Biochemist: The target is NirD, the small subunit of nitrite reductase from Glutamicibacter: MSTQIEEDTSEATLSLEPLCRSAELERGWGEALWLETTQLALFRTEEDAFFATSHHCPTSGAKVMARGILGDTVVDGDSVATVACPLHKEVYRLDTGECLNADSLPLPVQRLMEIEGQLWMEQIK

The starting design is a 70-residue minibinder: QLEDIIDLFKRYFERLKRRKFLFYYNGSSAIQQLFYDFYESLKHVLEEDGEEKLAEELYKLFIKYWKELQ

Here is the predicted structure of the unmutated complex.
Amino acid sequence: MSTQIEEDTSEATLSLEPLCRSAELERGWGEALWLETTQLALFRTEEDAFFATSHHCPTSGAKVMARGILGDTVVDGDSVATVACPLHKEVYRLDTGECLNADSLPLPVQRLMEIEGQLWMEQIK
Amino acid sequence: QLEDIIDLFKRYFERLKRRKFLFYYNGSSAIQQLFYDFYESLKHVLEEDGEEKLAEELYKLFIKYWKELQ
Repeated sequence: MSTQIEEDTSEATLSLEPLCRSAELERGWGEALWLETTQLALFRTEEDAFFATSHHCPTSGAKVMARGILGDTVVDGDSVATVACPLHKEVYRLDTGECLNADSLPLPVQRLMEIEGQLWMEQIK
Repeated sequence: QLEDIIDLFKRYFERLKRRKFLFYYNGSSAIQQLFYDFYESLKHVLEEDGEEKLAEELYKLFIKYWKELQ
């Protein structure tokens, strides 16, 4: 089955990369995986939100973020999902990658979609 | 803090064993490679911090767990 839309080809083409079934992720945990040439961390929050980040900690370069500590905090009155690096406890927003408690480079994040229990990573070609 | 690294490694191994072949192949879950890279990352942190005893403990666990993955 293909959904080919040739309308407005001047825009970048959105591509979806299959990752895993959403049910394969345990709430409150992250899982490491390879996607092409990159190690990623996939997270499922206690609230059933899903996020993908780099597996590399931006501060140390260590491949540990899948074991990061999930949490939340309030930013500008809104609850924001977070992950803390398990080594030095830098806290990053899962939606933007911004570090909230240190002068760190942001944690790269990727947008996900869940369709019928399947998780997909959005990529732009 | 650094004692947490040994526990982190133990928990990661337990988690990795239960995962088996959960992921759709797109580069593979490569359980042994993911485990090795995680070990190497933690070993490097301990060595940079001068924690030779903890690095030795981590190595012993790595060898034990590596044999279990065979």

Structural biologist: All structures and outcomes here are computed rather than measured, so real binding may differ.

Biochemist: The first round changes the binder by A30→S + L34→M. What happens?

Structural biologist: Predicted binding is weaker, and the starting design remains the running best. In the binder's second helix, A30 rests against target W34, while L34 meets target A32, W34 and Q39. The variant cannot be placed reliably, so its contacts are unknown. Either a polar serine or a more flexible methionine might disturb this largely nonpolar patch.

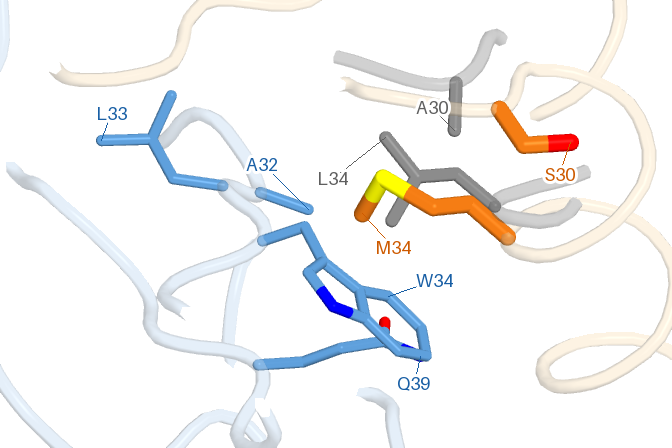
Binder A30→S + L34→M near target A32, L33, W34 and Q39, with old side chains gray, new ones orange and target residues blue. Each close-up shows one of several predicted models, with close polar atoms joined by dashes; the text counts only contacts that most of the models share.

Biochemist: What about S41→Q, farther along that helix?

Structural biologist: It is computed to be strongly unfavorable and is dropped. Binder S41 sits against target A62 and hydrogen-bonds to the backbone of target K63. Glutamine leaves the binding geometry uncertain. I infer that a site so near the target's main chain has little room for a longer side chain.

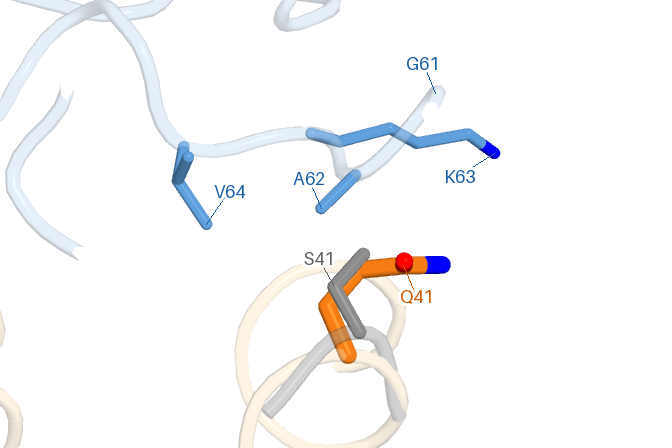
Binder S41→Q beside target G61, A62, K63 and V64.

Biochemist: And I5→S, in the first helix?

Structural biologist: Predicted binding is about the same, so the running best stands. Isoleucine leans on target L87, which serine only grazes. Binder L42 picks up contact with L87, perhaps compensating, while binder R15 loses its packing against target E26.

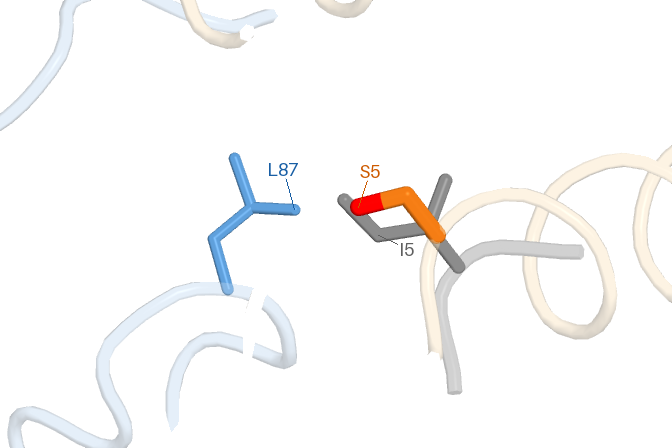
Binder I5→S next to target L87.

Biochemist: How does Y12→F + S28→T fare?

Structural biologist: The pair is computed to be roughly neutral and is not kept. Y12, in the first helix, lies against target R67; phenylalanine preserves that contact and also reaches target A32 and H55. The hydroxyl therefore seems dispensable in this design. At the start of the second helix, neither residue at 28 consistently touches the target.

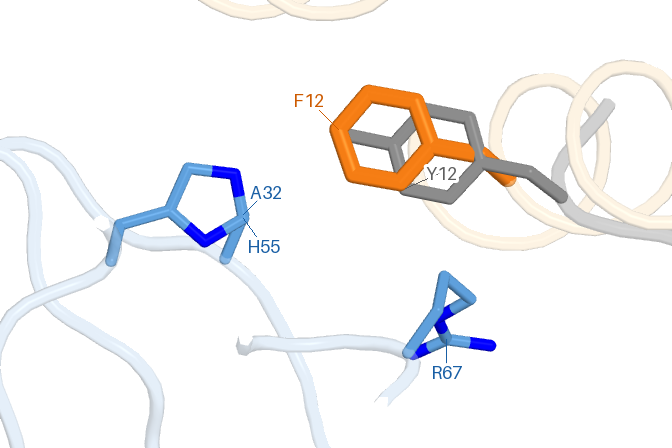
Binder Y12→F with target A32, H55 and R67.

Biochemist: What does L8→A do?

Structural biologist: Predicted binding is much weaker, so leucine stays. From the first helix, it reaches target R67 and P86. With alanine, no dependable arrangement of the complex emerges. A methyl group is probably too short to cover the proline ring and the hydrocarbon stem of the arginine.

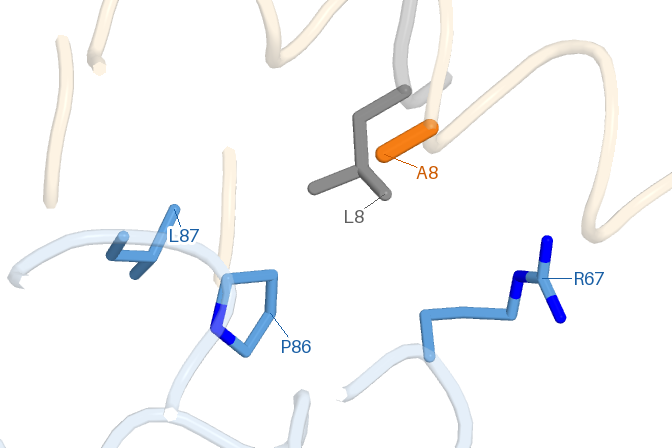
Binder L8→A near target R67, P86 and L87.

Biochemist: Next is R11→D + Y24→S.

Structural biologist: Predicted binding is much stronger, and this becomes the running best. R11, in the first helix, has no lasting target contact, whereas aspartate forms a salt bridge with target R67. In the binder's connecting loop, serine gives up the contact Y24 makes with target P18. Binder Y12 also gains a hydrogen bond to target H55. Swapping a positive charge for a negative one near R67 is a plausible explanation, but neither substitution is tested alone.

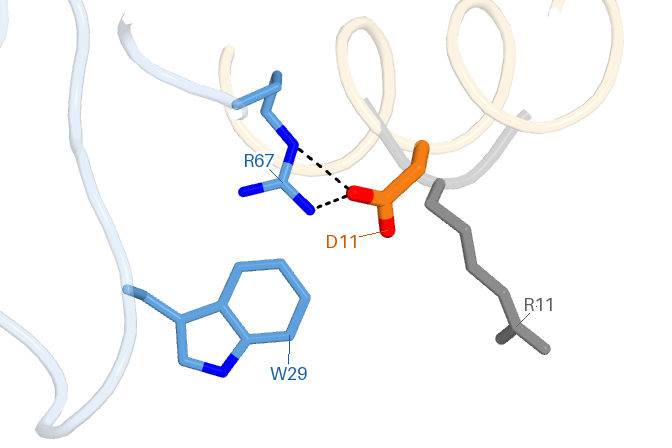
Binder R11→D with target W29 and R67.

Biochemist: With those carried forward, what comes of R15→W + F23→W?

Structural biologist: That combination is computed to be very unfavorable and is discarded. R15, in the first helix, forms salt bridges with target E26 and E31 and lies against target W29. Tryptophan touches target E31 and R67 but has no charge to pair with the glutamates. Loop position 23 has no steady target contact before or after.

Binder R19 gains a hydrogen bond to the target E24 backbone and binder F21 meets target C20. However, binder L8 loses target R67, and binder Y12 loses target A32 and its bond to H55. I suspect the missing salt bridges, though the second tryptophan may contribute.

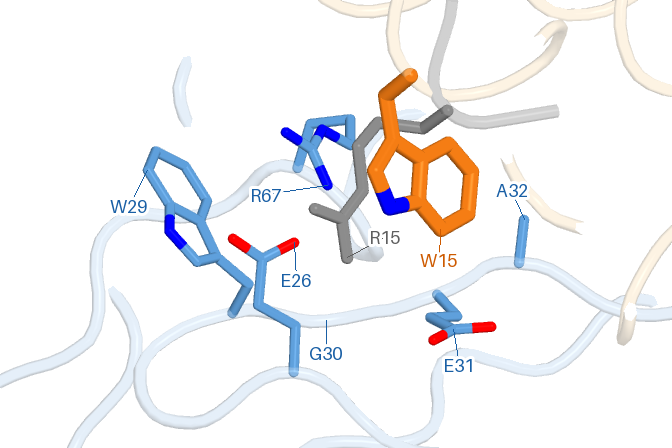
Binder R15→W among target E26, W29, G30, E31, A32 and R67.

Biochemist: How about F23→I + D37→S?

Structural biologist: Weaker predicted binding leaves the running best unchanged. Isoleucine, like the phenylalanine here, makes no consistent target contact. D37, in the second helix, hydrogen-bonds to target Q39 and both touches and forms a salt bridge with target K63. Serine keeps only the Q39 bond. Binder F21 gains target C20 and E24, but binder R15 comes close to the like-charged target R67. Losing the lysine pairing may be the cost, although the substitutions cannot be separated.

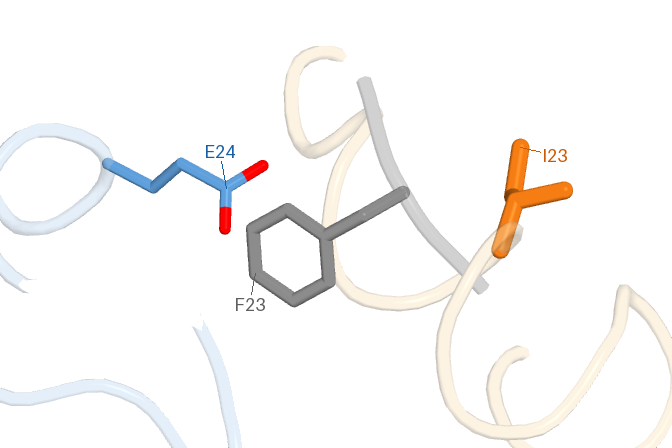
Binder F23→I near target E24.

Biochemist: And R15→K + F38→Q?

Structural biologist: Predicted binding is far weaker, and neither is adopted. Lysine retains target W29 and the E31 salt bridge and adds a hydrogen bond to the target G30 backbone, but loses target E26. Arginine's broad guanidinium group may be better at spanning both glutamates.

In the second helix, F38 covers target V64 and R67; glutamine exchanges that for a hydrogen bond to the target K63 backbone. Binder L8 gains target V64 and binder F21 gains target E24. Lost charge pairing, lost aromatic packing or both could be responsible.

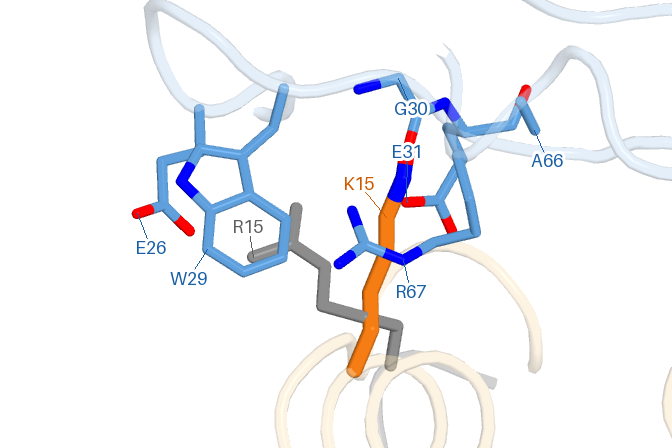
Binder R15→K with target E26, W29, G30, E31, A66 and R67.

Biochemist: What is the effect of L34→E?

Structural biologist: It is computed to be highly unfavorable, so it is set aside. In the running best, binder L34 nestles among target A32, L33, W34 and Q39. The glutamate variant has no trustworthy placement. Burying a carboxylate there would probably strip away its water without offering a countercharge.

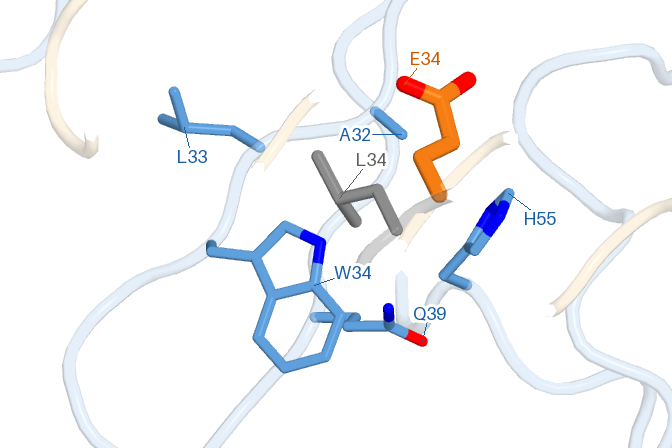
Binder L34→E near target A32, L33, W34, Q39 and H55.

Biochemist: And L34→M on its own?

Structural biologist: Predicted binding is weaker, and leucine is retained. Methionine touches the same target residues, so the local contacts do not explain the result. Elsewhere, binder Y12 loses its hydrogen bond to target H55, and binder R15 approaches target R67. Leucine's branched shape may seat the binder more precisely.

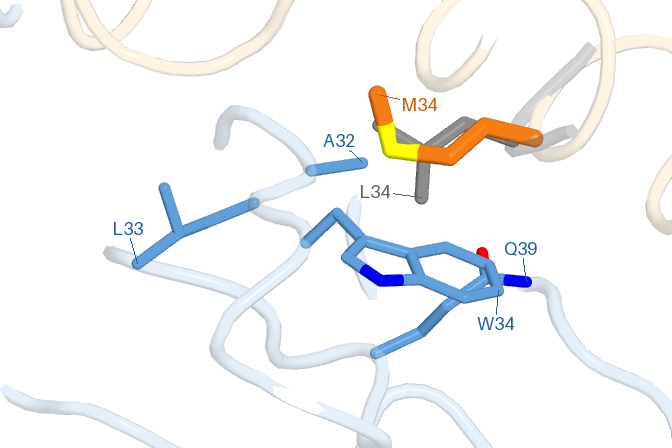
Binder L34→M against target A32, L33, W34 and Q39.

Biochemist: What about L8→M?

Structural biologist: This substitution is computed to be favorable and joins D11 and S24 in the running best. Methionine maintains leucine's contacts with target R67 and P86, and binder Y12 gains packing against target H55. The longer, flexible chain may supply the bulk that alanine lacks while letting its neighbor settle closer.

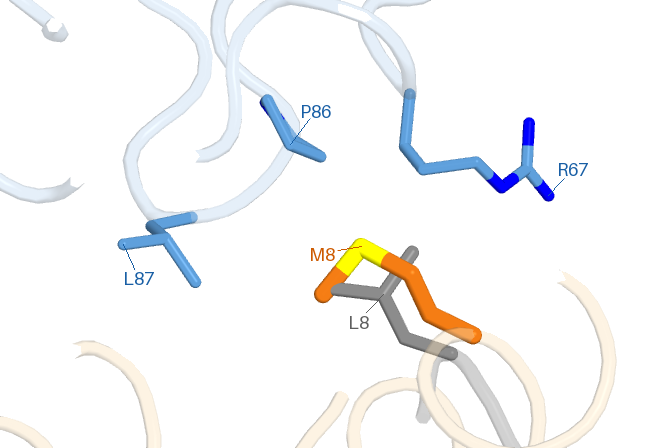
Binder L8→M beside target R67, P86 and L87.

Biochemist: On that background, how does Y12→L do?

Structural biologist: Predicted binding becomes weaker, so tyrosine stays. Its ring now contacts target A32, H55 and R67, with a hydrogen bond to H55. Leucine merely brushes R67, and binder D11 loses contact with target W29. Since phenylalanine is tolerated in the earlier pair, the ring's reach and flat face probably matter more than the hydroxyl.

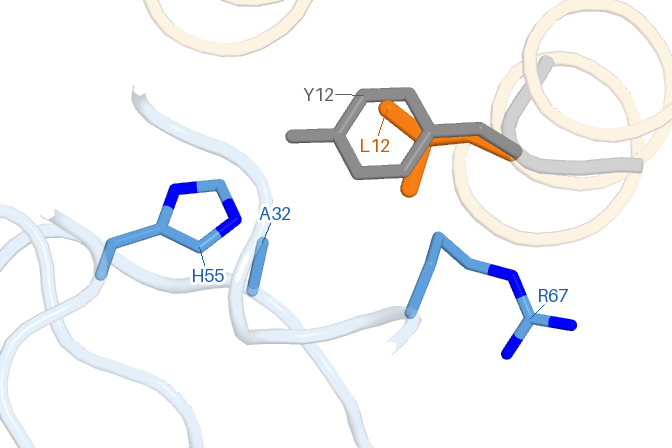
Binder Y12→L with target A32, H55 and R67.

Biochemist: What follows from G27→L + L34→Y?

Structural biologist: Much weaker predicted binding rules the pair out. Binder G27 is a loop residue without regular target contact, and L34 occupies the patch around target A32, L33, W34 and Q39. The variant's position is too uncertain to assign contacts. Leucine could restrict the loop, or tyrosine could crowd the patch.

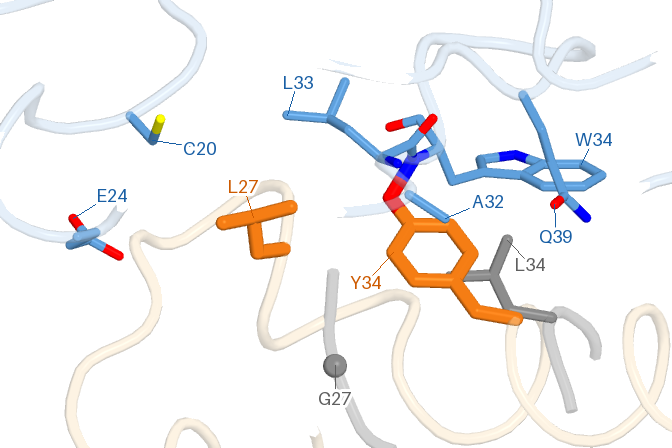
Binder G27→L + L34→Y with target C20, E24, A32, L33, W34 and Q39.

Biochemist: And L34→Y with the glycine left in place?

Structural biologist: That too is computed to be strongly unfavorable and is not kept. Leucine's snug contacts again give way to an unresolved binding geometry. Tyrosine alone is thus enough for a large loss, which leaves the effect of G27→L unknown. Together with methionine and glutamate, it suggests a site selective for both shape and nonpolar character.

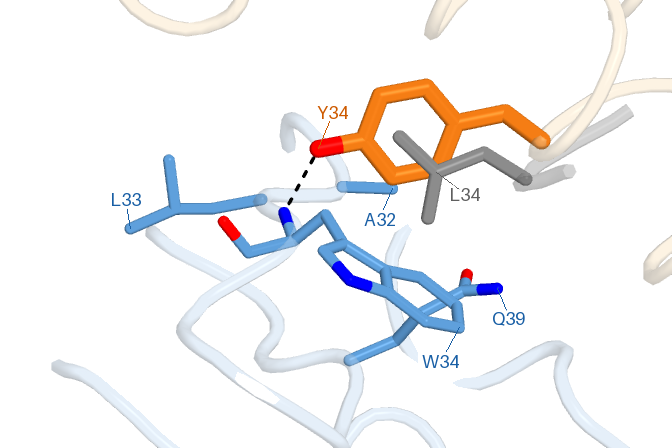
Binder L34→Y near target A32, L33, W34 and Q39.

Biochemist: What does N26→Y do in the loop?

Structural biologist: Predicted binding is weaker, and the running best holds. Binder N26 lies against target L33 and W34 and hydrogen-bonds to the W34 backbone. Tyrosine only skims those residues and loses the bond, while binder F23 loses contact with target L19. A compact amide seems better suited to anchoring the loop against this strand.

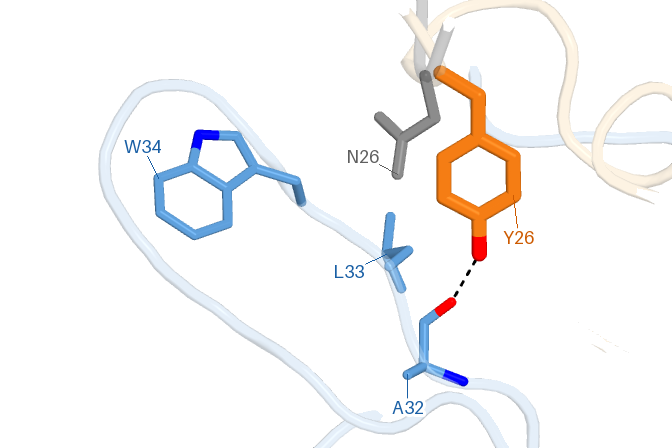
Binder N26→Y beside target A32, L33 and W34.

Biochemist: Which design is best overall?

Structural biologist: The one carrying L8→M + R11→D + Y24→S, whose predicted binding is much stronger than the starting design's and whose interface is modelled with confidence: QLEDIIDMFKDYFERLKRRKFLFSYNGSSAIQQLFYDFYESLKHVLEEDGEEKLAEELYKLFIKYWKELQ

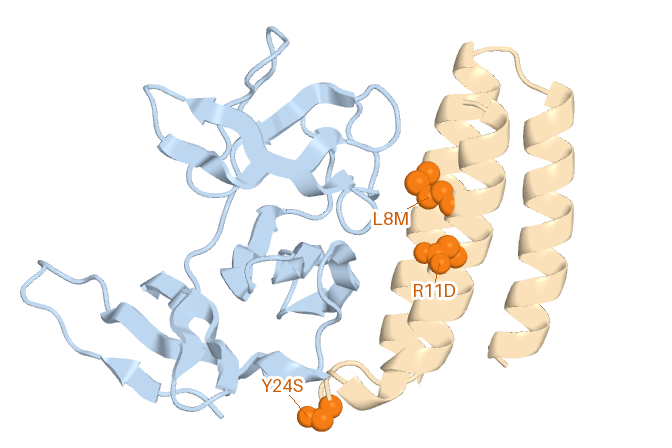
The whole final complex, with the target pale blue, the binder pale orange and side chains that differ from the start as orange spheres.

Biochemist: So what does this target want from a binder?

Structural biologist: The predictions favor leucine at binder position 34, against target A32, L33, W34 and Q39. Around target R67, they favor a sizable nonpolar side chain at 8, preferably methionine, and an aromatic ring at 12 that also reaches H55. Small polar residues suit the target's backbone, with N26 bonding to W34 and S41 to K63.

They also favor complementary charges: binder D11 with target R67, binder R15 with target E26 and E31, and binder D37 with target K63. That evidence comes from paired substitutions, as does the case for binder F38 over target V64 and R67. Binder R18 and R19 add salt bridges to the same glutamates, and F23 and Y25 cover nonpolar strand residues in the final model, though their individual worth is untested.

Position 5 appears forgiving. The predictions argue against shrinking 8, removing the ring at 12, enlarging 26 or 41, or putting a charged, aromatic or more flexible side chain at 34.